The target is a hydrogenase maturation protease from Rhodospirillales.

Target sequence: MSSAPDIGPNSGPTTGIVIGVGHAERQDDGVGPYVARGLCRRGLPAVVHEGEGTGLLDQWESRPACIVVDALSDAAAPGTMRVFTDFDHPGFARAAFVHSTHRLGVPEAVALGRALGRLPRRLVVIGITGTAFGFGSGLSAPVAVAAEQLIDRLAAAENAFGDDALAGLVPS

Starting binder: STLKQLIRIAYEIAKGIEDKGETVTFKDFEDAIKKYVDDPKEGLRIIREVFKKLGLPQKPGFILTADDFKEIIKELVILLAQ

Predicted starting complex, target first:
Amino acid sequence: MSSAPDIGPNSGPTTGIVIGVGHAERQDDGVGPYVARGLCRRGLPAVVHEGEGTGLLDQWESRPACIVVDALSDAAAPGTMRVFTDFDHPGFARAAFVHSTHRLGVPEAVALGRALGRLPRRLVVIGITGTAFGFGSGLSAPVAVAAEQLIDRLAAAENAFGDDALAGLVPS
Amino acid sequence: STLKQLIRIAYEIAKGIEDKGETVTFKDFEDAIKKYVDDPKEGLRIIREVFKKLGLPQKPGFILTADDFKEIIKELVILLAQ
Repeated sequence: MSSAPDIGPNSGPTTGIVIGVGHAERQDDGVGPYVARGLCRRGLPAVVHEGEGTGLLDQWESRPACIVVDALSDAAAPGTMRVFTDFDHPGFARAAFVHSTHRLGVPEAVALGRALGRLPRRLVVIGITGTAFGFGSGLSAPVAVAAEQLIDRLAAAENAFGDDALAGLVPS
Repeated sequence: STLKQLIRIAYEIAKGIEDKGETVTFKDFEDAIKKYVDDPKEGLRIIREVFKKLGLPQKPGFILTADDFKEIIKELVILLAQ
């Protein structure tokens, strides 16, 4: 049994996968799970991951592409999206991904995967700035808006895992 | 590099504890470093500094948990990124 529930109908190893990282019971830390569940309802391969970063390796290993979605606790306006594709950039290593329930966060999981030769061929990490991370269900309004925009964009793309799906969100 | 070798050892030990219920002491970890790291003196130096930072005992019989190794991995990947 994987360390995360499999909620996507097309979560086989020959397709890409979206991994929504976080906890639905922790306010804006639920944004990853919210996006994953929304994409699953749209028929895209997506799973929720609540465990440690070592489990992310198991989730994305052997996948041709992976999109990771997690909350940020930085100073940007709530709902701000940041897209990371250059994992050597210091801004990624220093990004304030929410770690309230993780010993190994997303940047550490990526670094671990690189060190072990266990990354997917294409990896995109999307951070969405949250405002509150206490106990309780429900996204703040600006985070919910951002999550829905991301769901709509990926669901409307010809290939959610292709180069064009996040055009305009990826810094050139 | 020495950091990559340490990360691999720590990762495999953590998986062994979680998947197979293995009991791993500090002595076992030291012995793995001596056996599998190309520069074991440097490997042990790094690990002892990580243990000091994390407040982990360096007693030969001290039993390390999977969570301990996850904290060790976190520190090692931070060092690798510098």

All structures and changes in binding described here are computed, not measured.

## Variant 1: Tyr11Gln and Asp67Glu

Binder Tyr11, in helix 1, lies against target Thr54, Leu112 and Leu116 and hydrogen-bonds to Arg118. Binder Asp67, in helix 4, forms a salt bridge with target Arg103. The prediction places Tyr11Gln with Asp67Glu below the parent (the best design so far, here the starting binder). No reliable bound structure emerges, and the effects of the two replacements cannot be separated.

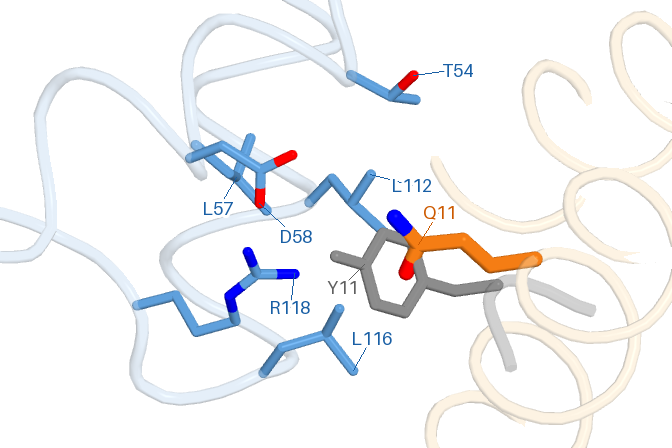
Tyr11Gln, with the old side chain gray, the new one orange, and target residues including Thr54, Leu112, Leu116 and Arg118 blue. Each close-up shows one of several predicted models, with close polar atoms joined by dashes; the text goes by what most predictions agree on, which may be fewer bonds.

## Variant 2: Tyr11Leu

Tyr11Leu puts an aliphatic side chain where the binder's ring meets target Thr54, Leu112 and Leu116. In silico, it should lower affinity, so the parent stays. The binder's placement is uncertain, but hydrophobicity alone seems insufficient here: leucine lacks both the flat ring and the hydroxyl.

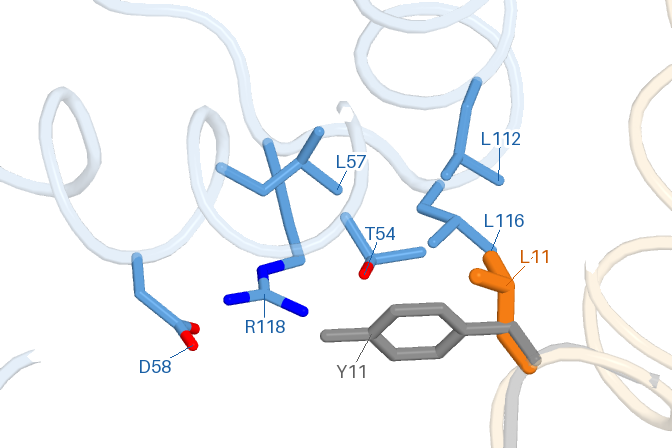
Tyr11Leu laid onto the parent's pose, near target Thr54, Leu112 and Leu116.

## Variant 3: Tyr11Asp

Tyr11Asp trades the same ring, and its hydrogen bond to target Arg118, for a short acid. Predicted binding is weaker than the parent's, and tyrosine stays. The modelled complex is unreliable, though burying a charge beside the target's leucines would probably be costly.

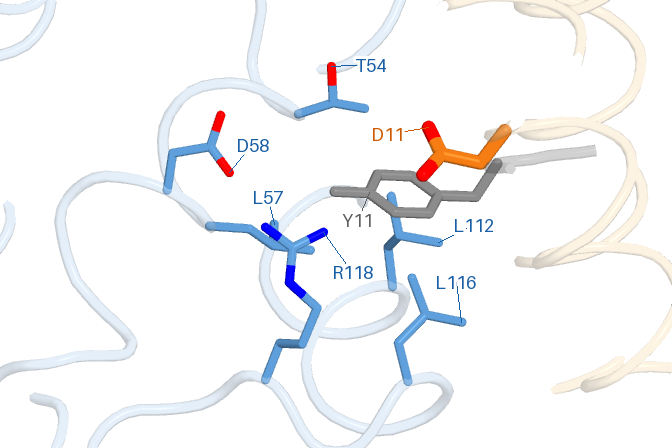
Tyr11Asp among target Asp58, Leu112, Leu116 and Arg118.

## Variant 4: Val77Tyr

Val77Tyr enlarges a binder helix 4 residue that rests against target Glu108 and Ala111. The computation suggests that it leaves affinity lower, and it is dropped. There is no trustworthy pose to inspect, but tyrosine may be too bulky to fit against this target helix.

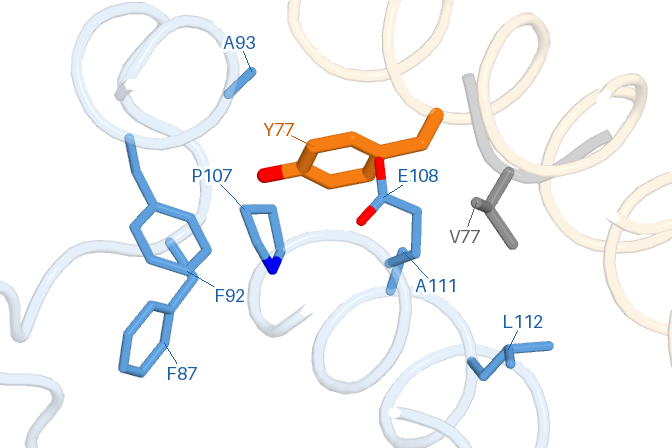
Val77Tyr with target residues including Glu108, Ala111 and Leu112.

## Variant 5: Lys70His

Binder Lys70, in helix 4, touches target loop residues Glu52, Arg103 and Leu104. Modelling places Lys70His far above the parent, and it becomes the new parent.

His70 keeps the contacts with target Glu52 and Arg103. Binder Ile7 now reaches target Leu116 and binder Tyr11 reaches target Leu57, while binder Lys74 leaves target Glu108. A compact, mostly neutral ring may suit the neighborhood of Arg103 better than a flexible positive side chain, perhaps also letting helix 1 settle closer.

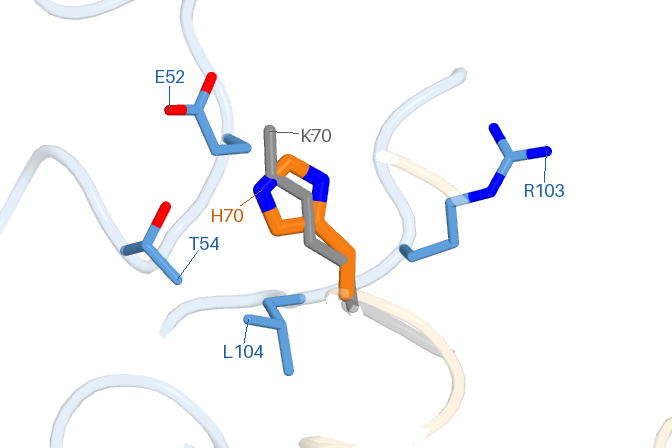
Lys70His beside target Glu52, Arg103 and Leu104.

## Variant 6: Tyr11Gln

Tyr11Gln now comes alone, replacing a binder ring that contacts target Thr54, Leu57, Leu112 and Leu116 and hydrogen-bonds to Arg118. In silico, it should lower affinity sharply, so it is not kept. No dependable pose results, but a flexible polar amide probably cannot cover the leucine patch as the ring does.

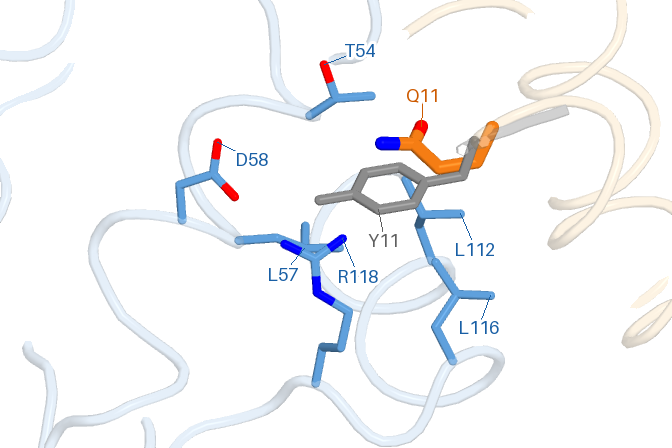
Tyr11Gln near target Leu57, Leu112, Leu116 and Arg118.

## Variant 7: Glu18Ser

Glu18Ser shortens a binder helix 1 residue that only grazes target Thr54. This variant's computed binding is on par with that of the parent, which is retained. Ser18 makes no lasting target contact, suggesting that the glutamate contributes little at this edge of the interface.

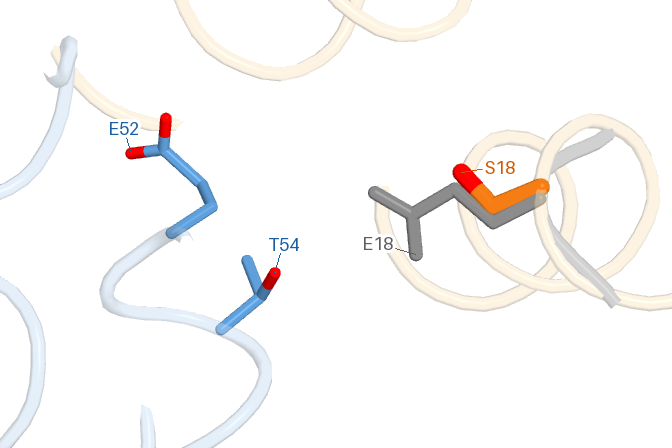
Glu18Ser with target Glu52 and Thr54.

## Variant 8: Arg8Tyr

Binder Arg8, in helix 1, leans on target Leu116 and hydrogen-bonds to its backbone. It would seem that Arg8Tyr leaves predicted affinity lower, so arginine stays. Tyr8 still touches Leu116 but loses the hydrogen bond, the likely cause of the decline. Elsewhere, binder His70 gains target Leu104, while binder Lys74 shifts from that residue to target Glu108.

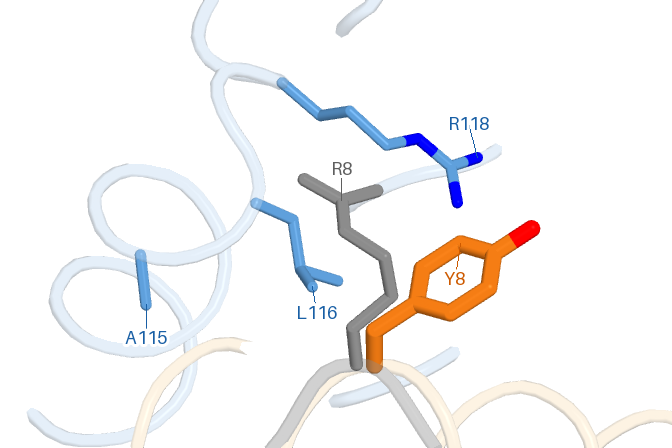
Arg8Tyr beside target Ala115, Leu116 and Arg118.

## Variant 9: Glu18Tyr and His70Asn

Binder Glu18 skims target Thr54, and binder His70 sits against target Glu52 and Arg103. The calculation places Glu18Tyr with His70Asn below the parent, and neither is kept. Tyr18 only brushes target Glu52 and Thr54, Asn70 retains just Glu52, and binder Lys74 gains target Glu108. Losing the ring against target Arg103 could explain the decline, although neither replacement is tested alone.

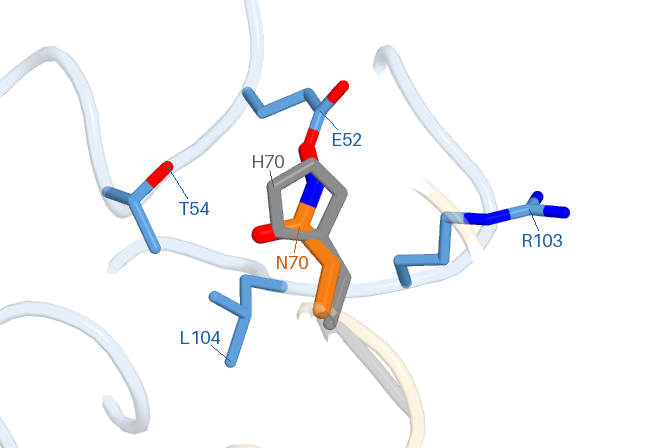
His70Asn near target Glu52, Arg103 and Leu104.

## Variant 10: Ile13Met and Glu71Met

Binder Ile13, in helix 1, has no consistent target contact, whereas binder Glu71, in helix 4, forms a salt bridge with target Arg103. In silico, Ile13Met with Glu71Met should raise affinity, and both are carried forward.

Met13 stays out of the interface, Met71 lies against target Arg103, and binder Lys4 gains contact with target Ala115. Nonpolar contact along the arginine may make up for the lost salt bridge, but the gain can be credited only to the pair.

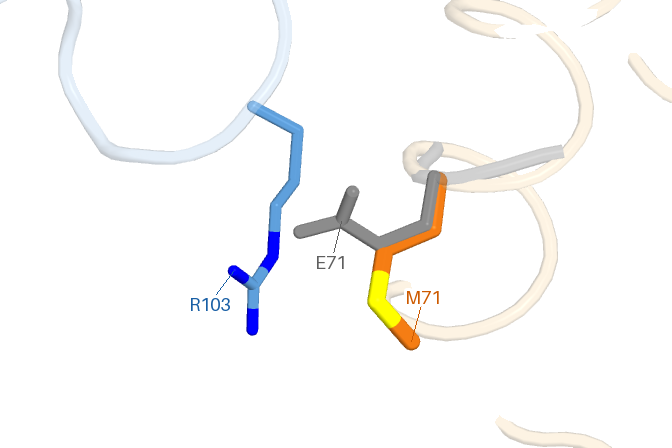
Glu71Met next to target Arg103.

## Variant 11: Ile7Val

Ile7Val trims a binder helix 1 side chain that contacts target Ala115 and Leu116. Modelled binding is on par with the parent's, and isoleucine is retained. Val7 makes only glancing contact with target Leu112, Ala115 and Leu116, and binder Lys4 loses Ala115. A snug fit here appears to matter little.

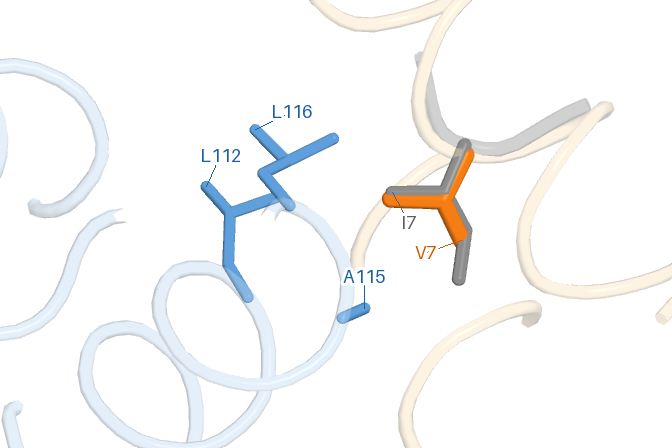
Ile7Val with target Leu112, Ala115 and Leu116.

## Variant 12: Arg8Phe

Arg8Phe removes a binder arginine that hydrogen-bonds to the backbone of target Leu116 but also sits near the like charge of target Arg118. The prediction suggests that affinity ends up lower, so the parent stands. Phe8 touches Leu116 without the hydrogen bond, and binder Lys4 loses target Ala115. As with tyrosine, a ring apparently cannot compensate for that bond, even with the charge repulsion gone.

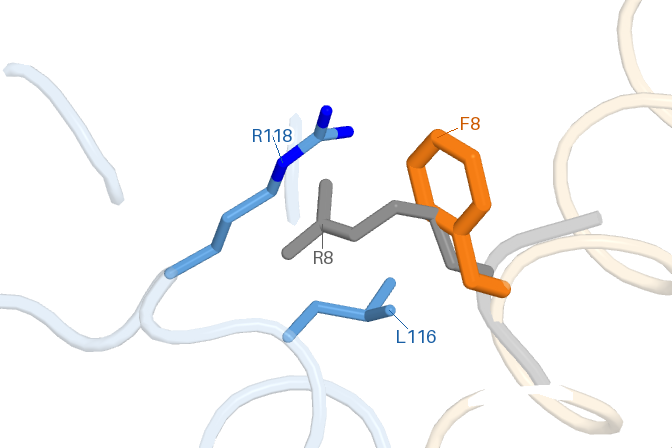
Arg8Phe beside target Leu116 and Arg118.

## Variant 13: Val77Leu

Binder Val77 now contacts target Glu108, Ala111 and Leu112. Prediction places Val77Leu above the parent, and it is carried forward.

Leu77 meets the same residues. Binder His70 gains target Leu104, while binder Ile7 and Ile73 lose target Ala115 and Leu112, respectively. These shifts do not clearly explain the gain, but leucine may fill the space better than valine without the rigid bulk of tyrosine.

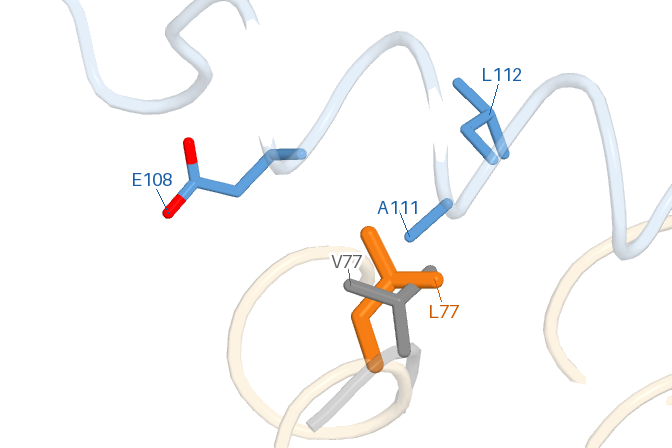
Val77Leu against target Glu108, Ala111 and Leu112.

## Variant 14: Tyr11Phe and Leu77Val

Tyr11Phe removes the hydroxyl from the binder ring covering target Thr54, Leu57, Leu112 and Leu116, and Leu77Val restores valine opposite target Glu108, Ala111 and Leu112. This variant's predicted binding is far weaker than the parent's, and it is dropped.

Phe11 keeps the ring's contacts and adds target Arg118, while Val77 loses target Glu108. Binder Ile7 and Ile73 gain target Leu116 and Leu112, respectively. Giving up leucine probably accounts for part of the loss. The hydroxyl may matter too, though the contacts do not show why.

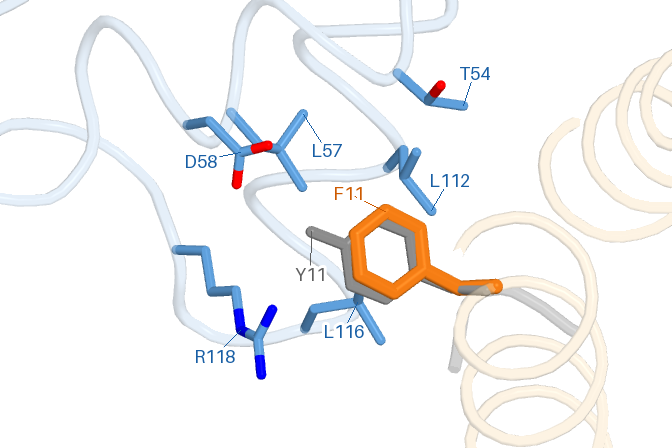
Tyr11Phe among target Thr54, Leu57, Leu112, Leu116 and Arg118.

## Variant 15: Thr23Ile and Asp31Asn

Thr23Ile, in a binder loop, and Asp31Asn, in helix 2, replace residues with no persistent target contact. In silico, they should not appreciably alter affinity, and neither is kept. Both new side chains remain off the interface, which probably explains the result. Target Arg118 gains contact with binder Tyr11 while losing its salt bridge to binder Glu12 and its proximity to binder Arg8.

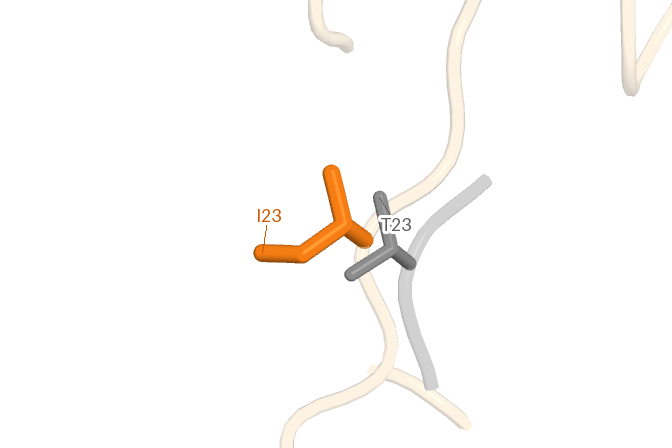
Thr23Ile, with no target residue close enough to draw.

## Variant 16: Arg8Tyr and Met71Tyr

Binder Arg8 hydrogen-bonds to the backbone of target Leu116, and binder Met71 rests on target Arg103. It would seem that Arg8Tyr with Met71Tyr leaves computed affinity lower, so the parent stays. Tyr8 again touches Leu116 without the bond, and Tyr71 scarcely reaches Arg103. Arg8Tyr is unfavorable alone in an earlier parent and probably contributes, while the share of Met71Tyr is unknown.

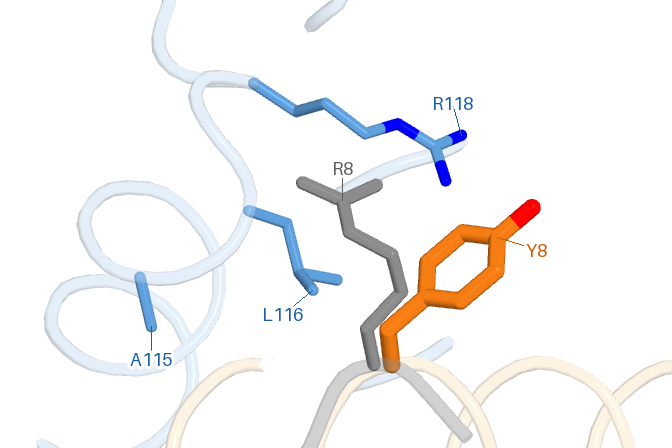
Arg8Tyr near target Ala115, Leu116 and Arg118.

## What the target wants

The best design overall is variant 13, which carries Ile13Met, Lys70His, Glu71Met and Val77Leu. It is predicted to bind far better than the starting binder, through a confidently modelled interface.

Final sequence: STLKQLIRIAYEMAKGIEDKGETVTFKDFEDAIKKYVDDPKEGLRIIREVFKKLGLPQKPGFILTADDFHMIIKELLILLAQ

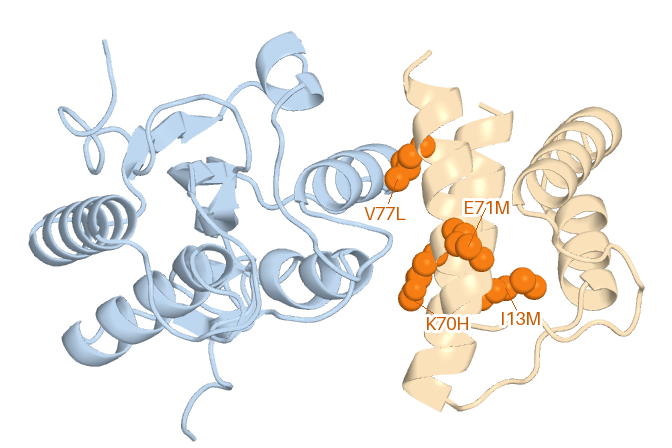
The final complex, with the target pale blue, the binder pale orange, and side chains that differ from the start as orange spheres.

On binder helix 1, the predictions favor Tyr11 over the patch formed by target Thr54, Leu57, Leu112 and Leu116, and Arg8 as a hydrogen-bond donor to the Leu116 backbone. Binder Glu12 and Lys15 add salt bridges to target Arg118 and Asp58, though their importance is untested.

On binder helix 4, they favor histidine at 70 against target Glu52, Arg103 and Leu104, and a medium-sized aliphatic residue, leucine, at 77 against target Glu108, Ala111 and Leu112. Binder Met71, favored together with Met13, joins binder Asp67 and Lys74 around target Arg103.

The predictions argue against leucine, glutamine or aspartate at binder position 11, against tyrosine or phenylalanine at 8, and against tyrosine at 77. Trimming positions 7 or 18, or changing 23 and 31 away from the interface, is expected to make little difference.